The target is the Hpt domain-containing protein of Desulfobacca acetoxidans.

Target sequence: MDIEAMARELGLERDEFLEILALFLEAGWQDLTALETEFRRGAFEAAAAAAHSLKGAALNLGLQDIASQARQLEQAAKNASLEGVAGRLTSLGEQLRHLGRLAEIQQST

Starting binder sequence: QRPPRQNWRVIMARLFEIKMRRREEEEGEEEAVEEAREVYEEALEAAVESDSEEADDLLYAVFRRFVR

Predicted structure:
Amino acid sequence: MDIEAMARELGLERDEFLEILALFLEAGWQDLTALETEFRRGAFEAAAAAAHSLKGAALNLGLQDIASQARQLEQAAKNASLEGVAGRLTSLGEQLRHLGRLAEIQQST
Amino acid sequence: QRPPRQNWRVIMARLFEIKMRRREEEEGEEEAVEEAREVYEEALEAAVESDSEEADDLLYAVFRRFVR
Repeated sequence: MDIEAMARELGLERDEFLEILALFLEAGWQDLTALETEFRRGAFEAAAAAAHSLKGAALNLGLQDIASQARQLEQAAKNASLEGVAGRLTSLGEQLRHLGRLAEIQQST
Repeated sequence: QRPPRQNWRVIMARLFEIKMRRREEEEGEEEAVEEAREVYEEALEAAVESDSEEADDLLYAVFRRFVR
């Protein structure tokens, strides 16, 4: 899915969507960093809060795969479980990097 | 609990304002937009105050009601 298709799905102009995407990426990397730190420290309440924030942000942009991963991390944190957490964090990092590359290509125009 | 939780609300608020500005400019729905902003702000205040998943779900439902 390209930037213009994503913007159209949300009913936004391209530059409006790029603004929202930049906010999402900034927030998303902050949330992902917090998730990695708080799960490692066993601070599950903080981990759940970071996962909830990422889920909400992803839902706003219609990013269902990211939202689903964030929901599973929130549930894992509420259960005080590390099962599957490392794999999901890796997947989220890859997805955020992909979105960042899409946004960077558009800015170079 | 220094929550990144507020980050998604910032994103939603910006989306909401973009969509409401478009309704005013393109459809001339000033009274409907003013009502929508009031309902959204009330839901946002409730979500911030209660800090609960249920209040966040309601806030998202309000957002979806006015933004398609």

All structures and changes in binding described here are predictions, not measurements.

## Gln1Glu and Arg22Asp

Together, Gln1Glu and Arg22Asp leave the predicted stability of the complex about unchanged, so the starting design remains the parent, the best design so far. Neither residue at loop position 1 steadily touches the target. In the binder's first helix, Arg22 hydrogen-bonds to the backbone of target Gly11 and pairs with Glu16, whereas aspartate puts a like charge beside Glu16. These arginine contacts appear dispensable.

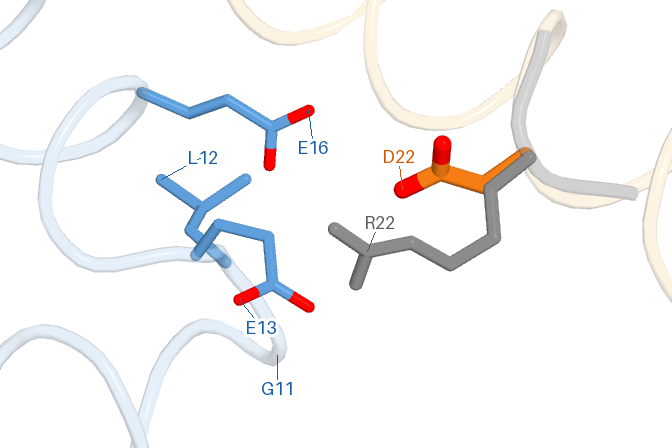
Arg22Asp near target Gly11, Glu13 and Glu16, with the old side chain gray, the new one orange and target residues blue. Each close-up shows one of several predicted models, with close polar atoms joined by dashes; the text counts only contacts that most of the models share.

## Pro4Leu and Leu15Met

Pro4Leu with Leu15Met moves predicted binding essentially nowhere, and the parent stays. Leu4 trades proline's packing on target Ala50 for Gln30, Asp31 and Ala34. Met15 lies against target Leu10, Ile20 and Asn60 instead of Leu12, plausibly substituting one sizeable hydrophobic side chain for another.

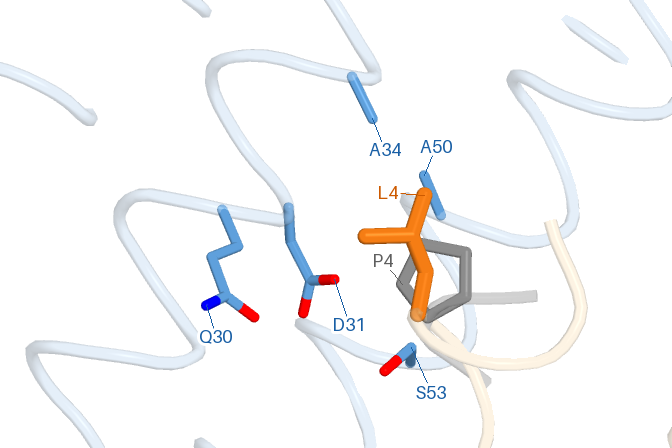
Pro4Leu near target Gln30, Asp31, Ala34 and Ala50.

## Met12Gln

If Met12Gln is introduced, the target is expected to find the binder a tighter partner. Glutamine retains methionine's packing on target Asn60 and adds a hydrogen bond to it, suggesting that an amide suits this polar neighbor. The variant becomes the parent.

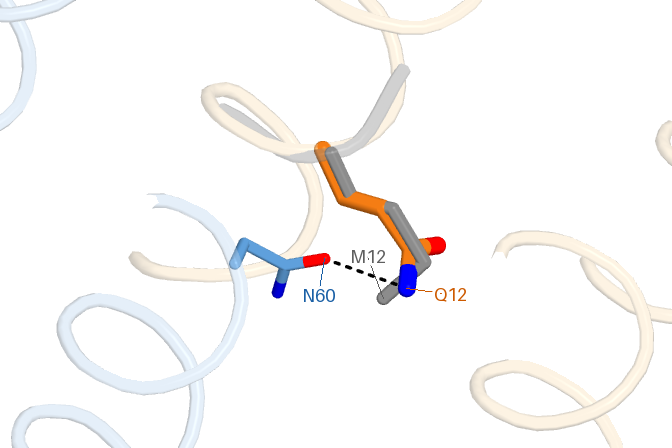
Met12Gln beside target Asn60.

## Arg14Lys and Glu53Ile

The Arg14Lys, Glu53Ile variant should bind less avidly than the parent and is discarded. Lys14 preserves the salt bridge to target Glu19 and packing on Ile20 and Leu23. In the binder's third helix, Ile53 forfeits glutamate's salt bridge to target Lys78. That loss may matter, but binder Gln12 also loses its hydrogen bond, and neither mutation is isolated.

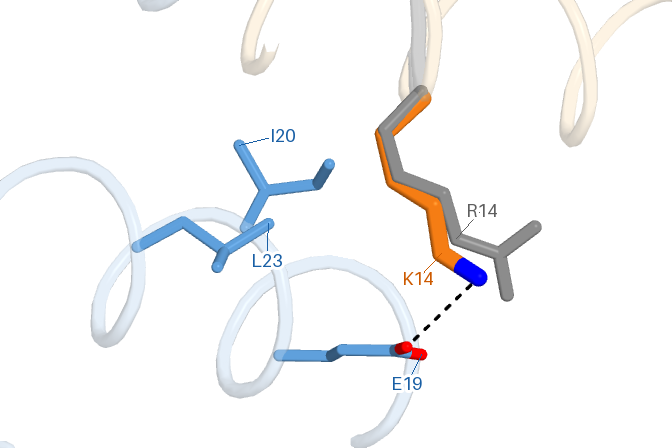
Arg14Lys near target Glu19, Ile20 and Leu23.

## Leu15Ala

Leu15Ala is predicted to destabilize the complex severely and is not kept. In the parent, Leu15 rests against target Leu12 and Ile20; with alanine, the binder cannot be placed reliably. A methyl group is probably too small to cover this hydrophobic patch.

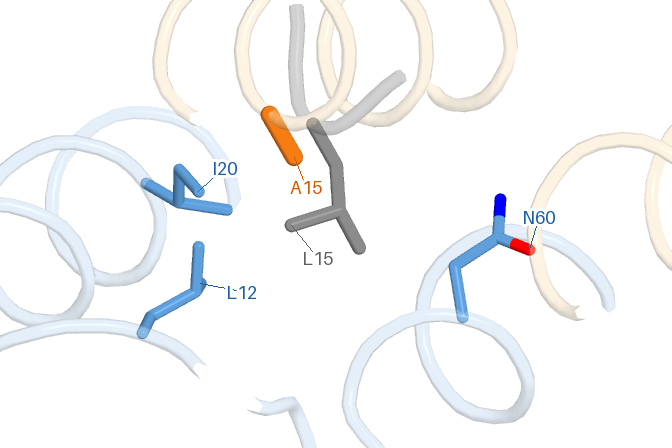
Leu15Ala near target Leu12, Ile20 and Asn60.

## Arg5Leu and Leu15Ala

Combining Arg5Leu with Leu15Ala pushes predicted binding sharply downward, so the parent stands. Arg5 only grazes target Ala49 and Ser53, and the variant again has no dependable binding mode. Since Leu15Ala alone does as much, little can be learned about Leu5.

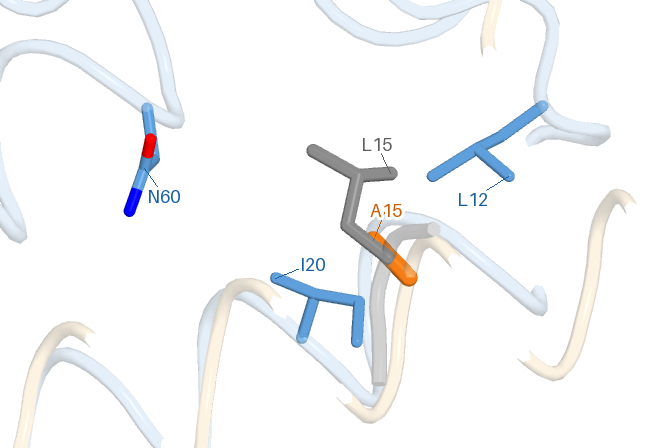
Leu15Ala in the double variant, near target Leu12, Ile20 and Asn60.

## Pro4Ser and Arg14Ser

With Pro4Ser and Arg14Ser, the binder is modelled as a looser partner, and both are dropped. Ser4 hydrogen-bonds to target Asp31, while binder Asn7 loses its bond to that residue. Ser14 gives up the salt bridge to target Glu19 and scarcely reaches Ile20 and Leu23. Losing both charge and reach is a plausible cause, although Ser4 may contribute.

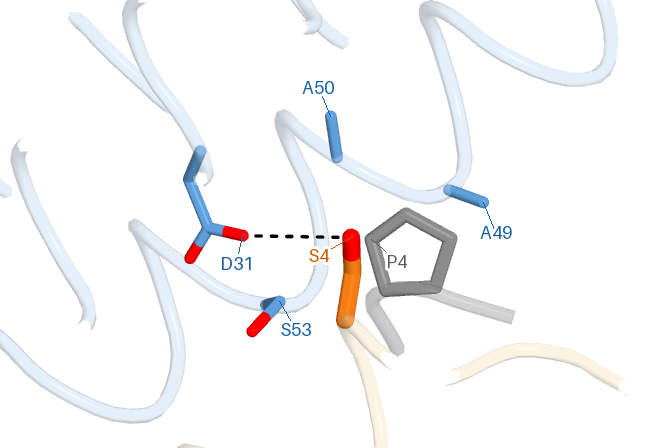
Pro4Ser near target Asp31, Ala49, Ala50 and Ser53.

## Asn7Arg and Tyr60Gln

The Asn7Arg, Tyr60Gln variant is expected to bind more avidly and replaces the parent. Arg7 turns asparagine's hydrogen bond with target Asp31 into a salt bridge and extends its packing from Ala27 to Gln30. In the third helix, Tyr60 packs on target Leu59 and Asn60, whereas glutamine makes only glancing contact. The new charge pair may outweigh this loss and that of binder Gln12's hydrogen bond, but the mutations are not tested separately.

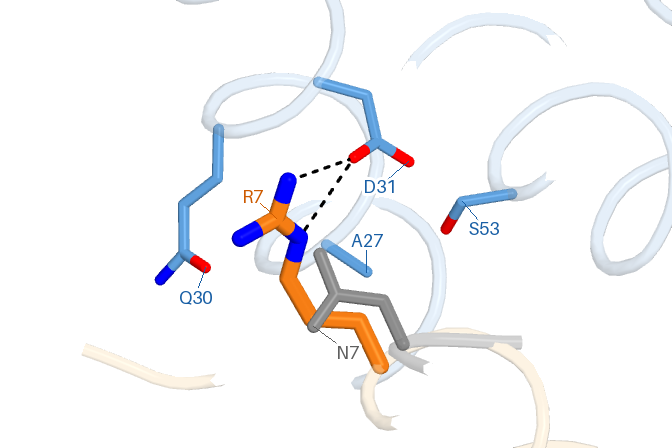
Asn7Arg near target Ala27, Gln30 and Asp31.

## Ile18Arg

Ile18Arg destabilizes the modelled complex and is set aside. Isoleucine packs on target Glu16 and Ile20; arginine keeps the former, loses the latter and forms a salt bridge with Glu19. Hydrophobic contact seems worth more here than pairing with a glutamate that binder Arg14 already engages.

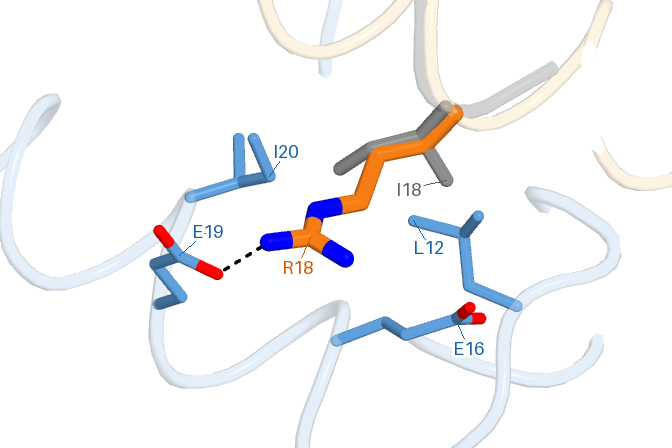
Ile18Arg near target Glu16, Glu19 and Ile20.

## Trp8Phe and Ile11Val

Trp8Phe with Ile11Val pushes predicted binding upward, giving a new parent. Tryptophan lies on target Ser53, Gly56 and Ala57. Phenylalanine leaves Gly56 but additionally reaches Phe24, Ala27, Gly28, Asp31 and Leu54, while Val11 keeps isoleucine's contacts with Leu23 and Phe24. The smaller ring apparently fits better between the target's helices, perhaps helped by the smaller neighbor.

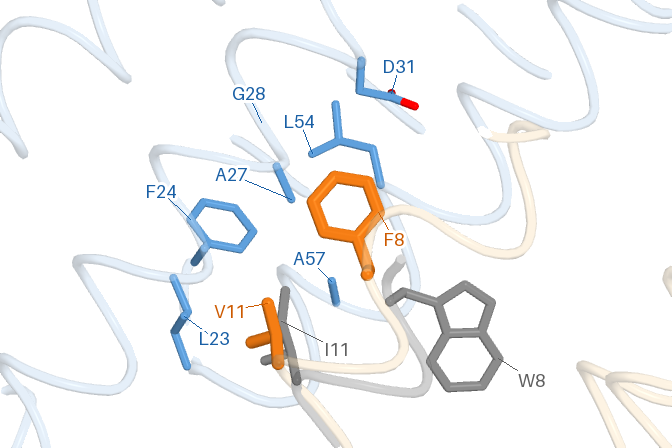
Trp8Phe and Ile11Val near target Leu23, Phe24, Ala27, Gly28, Leu54 and Ala57.

## Arg22Asn

Given Arg22Asn, the target should find the binder a practically unchanged partner, and the parent is retained. A hydrogen bond to target Glu16 replaces arginine's salt bridges to Glu13 and Glu16 and its bond to the Gly11 backbone. As with aspartate, removing the positive charge appears to cost little.

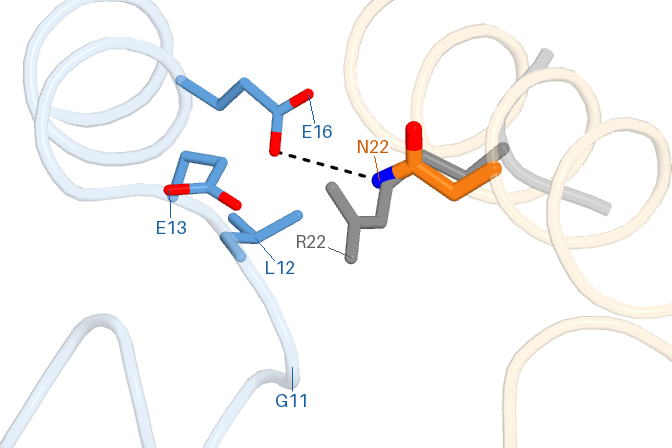
Arg22Asn near target Gly11, Glu13 and Glu16.

## Gln1Pro and Phe63Trp

The Gln1Pro, Phe63Trp variant is predicted to bind far less avidly than the parent and is discarded. Position 1 still has no lasting contact, and Trp63, in the third helix, packs on target Asn60 as phenylalanine does. The contacts do not explain the decline.

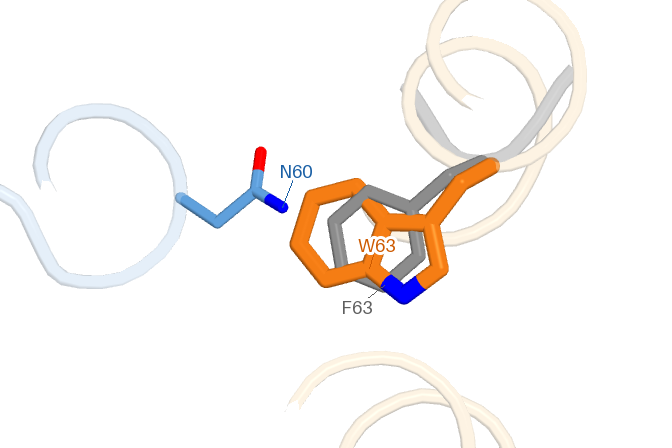
Phe63Trp beside target Asn60.

## Pro4Asn and Val10Ile

Pro4Asn and Val10Ile together stabilize the predicted complex and are carried forward. Asn4 keeps proline's packing on target Ala49 and Ala50 and its backbone hydrogen bond to Ser53, while adding hydrogen bonds to Glu38 and the Ala46 backbone. Neither residue at position 10 steadily touches the target, so the amide is the likelier contributor, although an indirect effect of Ile10 remains possible.

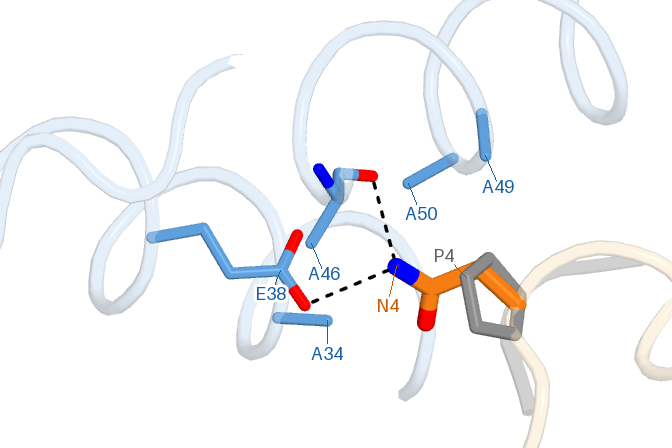
Pro4Asn near target Glu38, Ala46, Ala49 and Ala50.

## Leu15Ala in the current parent

Here Leu15Ala drives predicted binding steeply downward and is not adopted. Leucine contacts target Leu12, Ile20 and Asn60, but alanine reaches only Ile20. Farther along the helix, binder Asn4 loses its bonds to target Glu38 and Ala46, suggesting that Leu15 helps seat the whole helix.

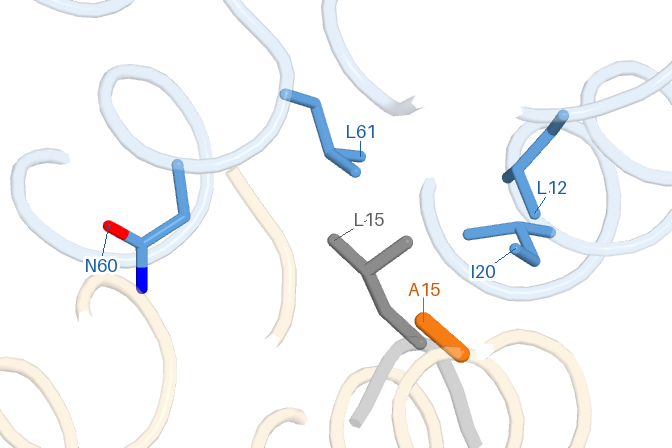
Leu15Ala near target Leu12, Ile20, Asn60 and Leu61.

## Asn4Pro and Phe63Trp

Asn4Pro with Phe63Trp is expected to make the binder a looser partner, so the parent stays. Of asparagine's contacts, proline retains only the backbone bond to target Ser53, and binder Phe8 loses touch with target Phe24, Ala27 and Gly28. Trp63 still rests on target Asn60. The result fits a useful role for Asn4, though tryptophan may share responsibility.

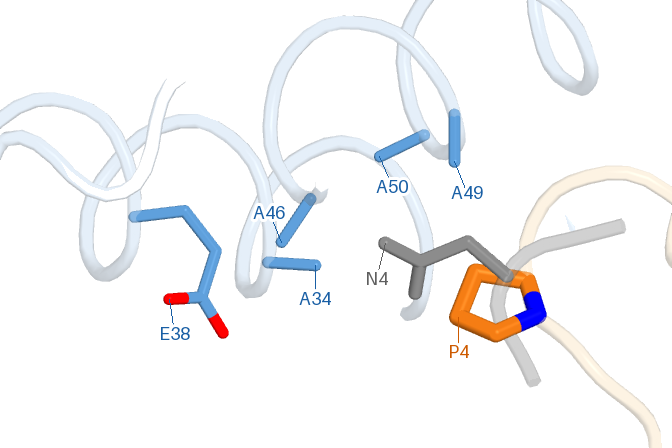
Asn4Pro near target Glu38, Ala46, Ala49 and Ala50.

## Asn4Pro and Lys19Val

The Asn4Pro, Lys19Val variant should bind much less avidly than the parent and is not retained. Proline again gives up the hydrogen bonds to target Glu38 and Ala46. Valine cannot make lysine's bond to the backbone of target Leu10 and merely brushes Leu12. Weakened attachment at both ends of the helix may explain the large effect.

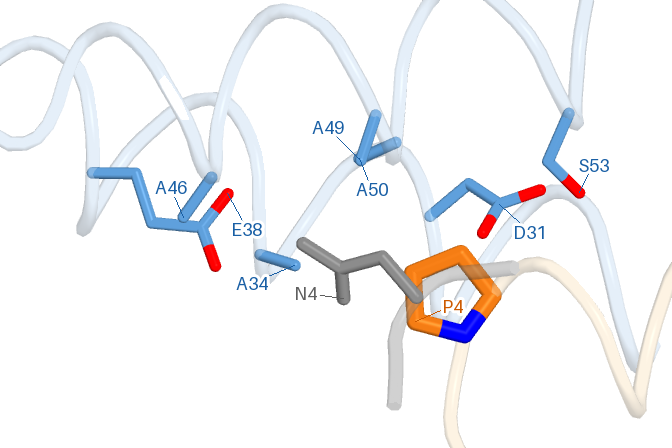
Asn4Pro in the variant with Lys19Val, near target Glu38, Ala46, Ala50 and Ser53.

## What the target favors

The best design carries Pro4Asn, Asn7Arg, Trp8Phe, Val10Ile, Ile11Val, Met12Gln and Tyr60Gln. It has a confidently modelled interface and is predicted to bind far better than the starting design.

Final binder sequence: QRPNRQRFRIVQARLFEIKMRRREEEEGEEEAVEEAREVYEEALEAAVESDSEEADDLLQAVFRRFVR

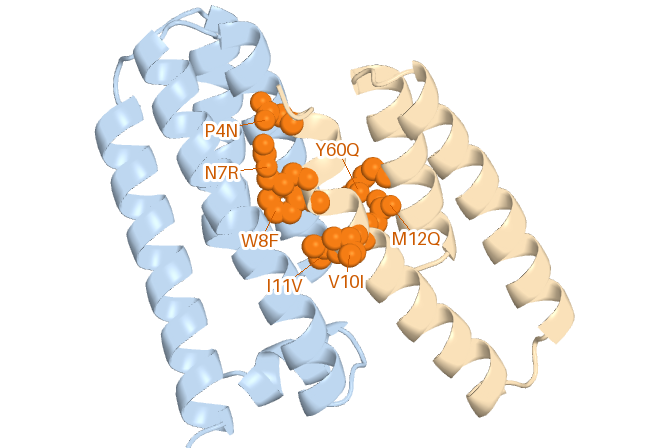
The final complex, with the target pale blue, the binder pale orange and side chains that differ from the start as orange spheres.

The predictions favor a first helix that presents hydrophobic side chains to the target. The clearest requirement is bulk at binder position 15, against target Leu12 and Ile20: leucine serves, and methionine appears tolerated. Isoleucine is preferred to arginine at 18, and Phe8 with Val11 suits the surface around target Phe24.

Around this core, the favored designs place asparagine at 4 near target Glu38, arginine at 7 near Asp31, glutamine at 12 near Asn60, a long basic residue at 14 near Glu19, lysine at 19 near the Leu10 backbone and glutamate at 53 near Lys78. Of these, only Gln12 is tested alone, and its hydrogen bond does not persist. Binder position 22 accepts varied polar residues. The predictions argue most strongly against alanine at 15, then against trading hydrophobic packing for charge at 18, and, on evidence from paired mutations only, against serine at 14, valine at 19, tryptophan at 63 and a return to proline at 4.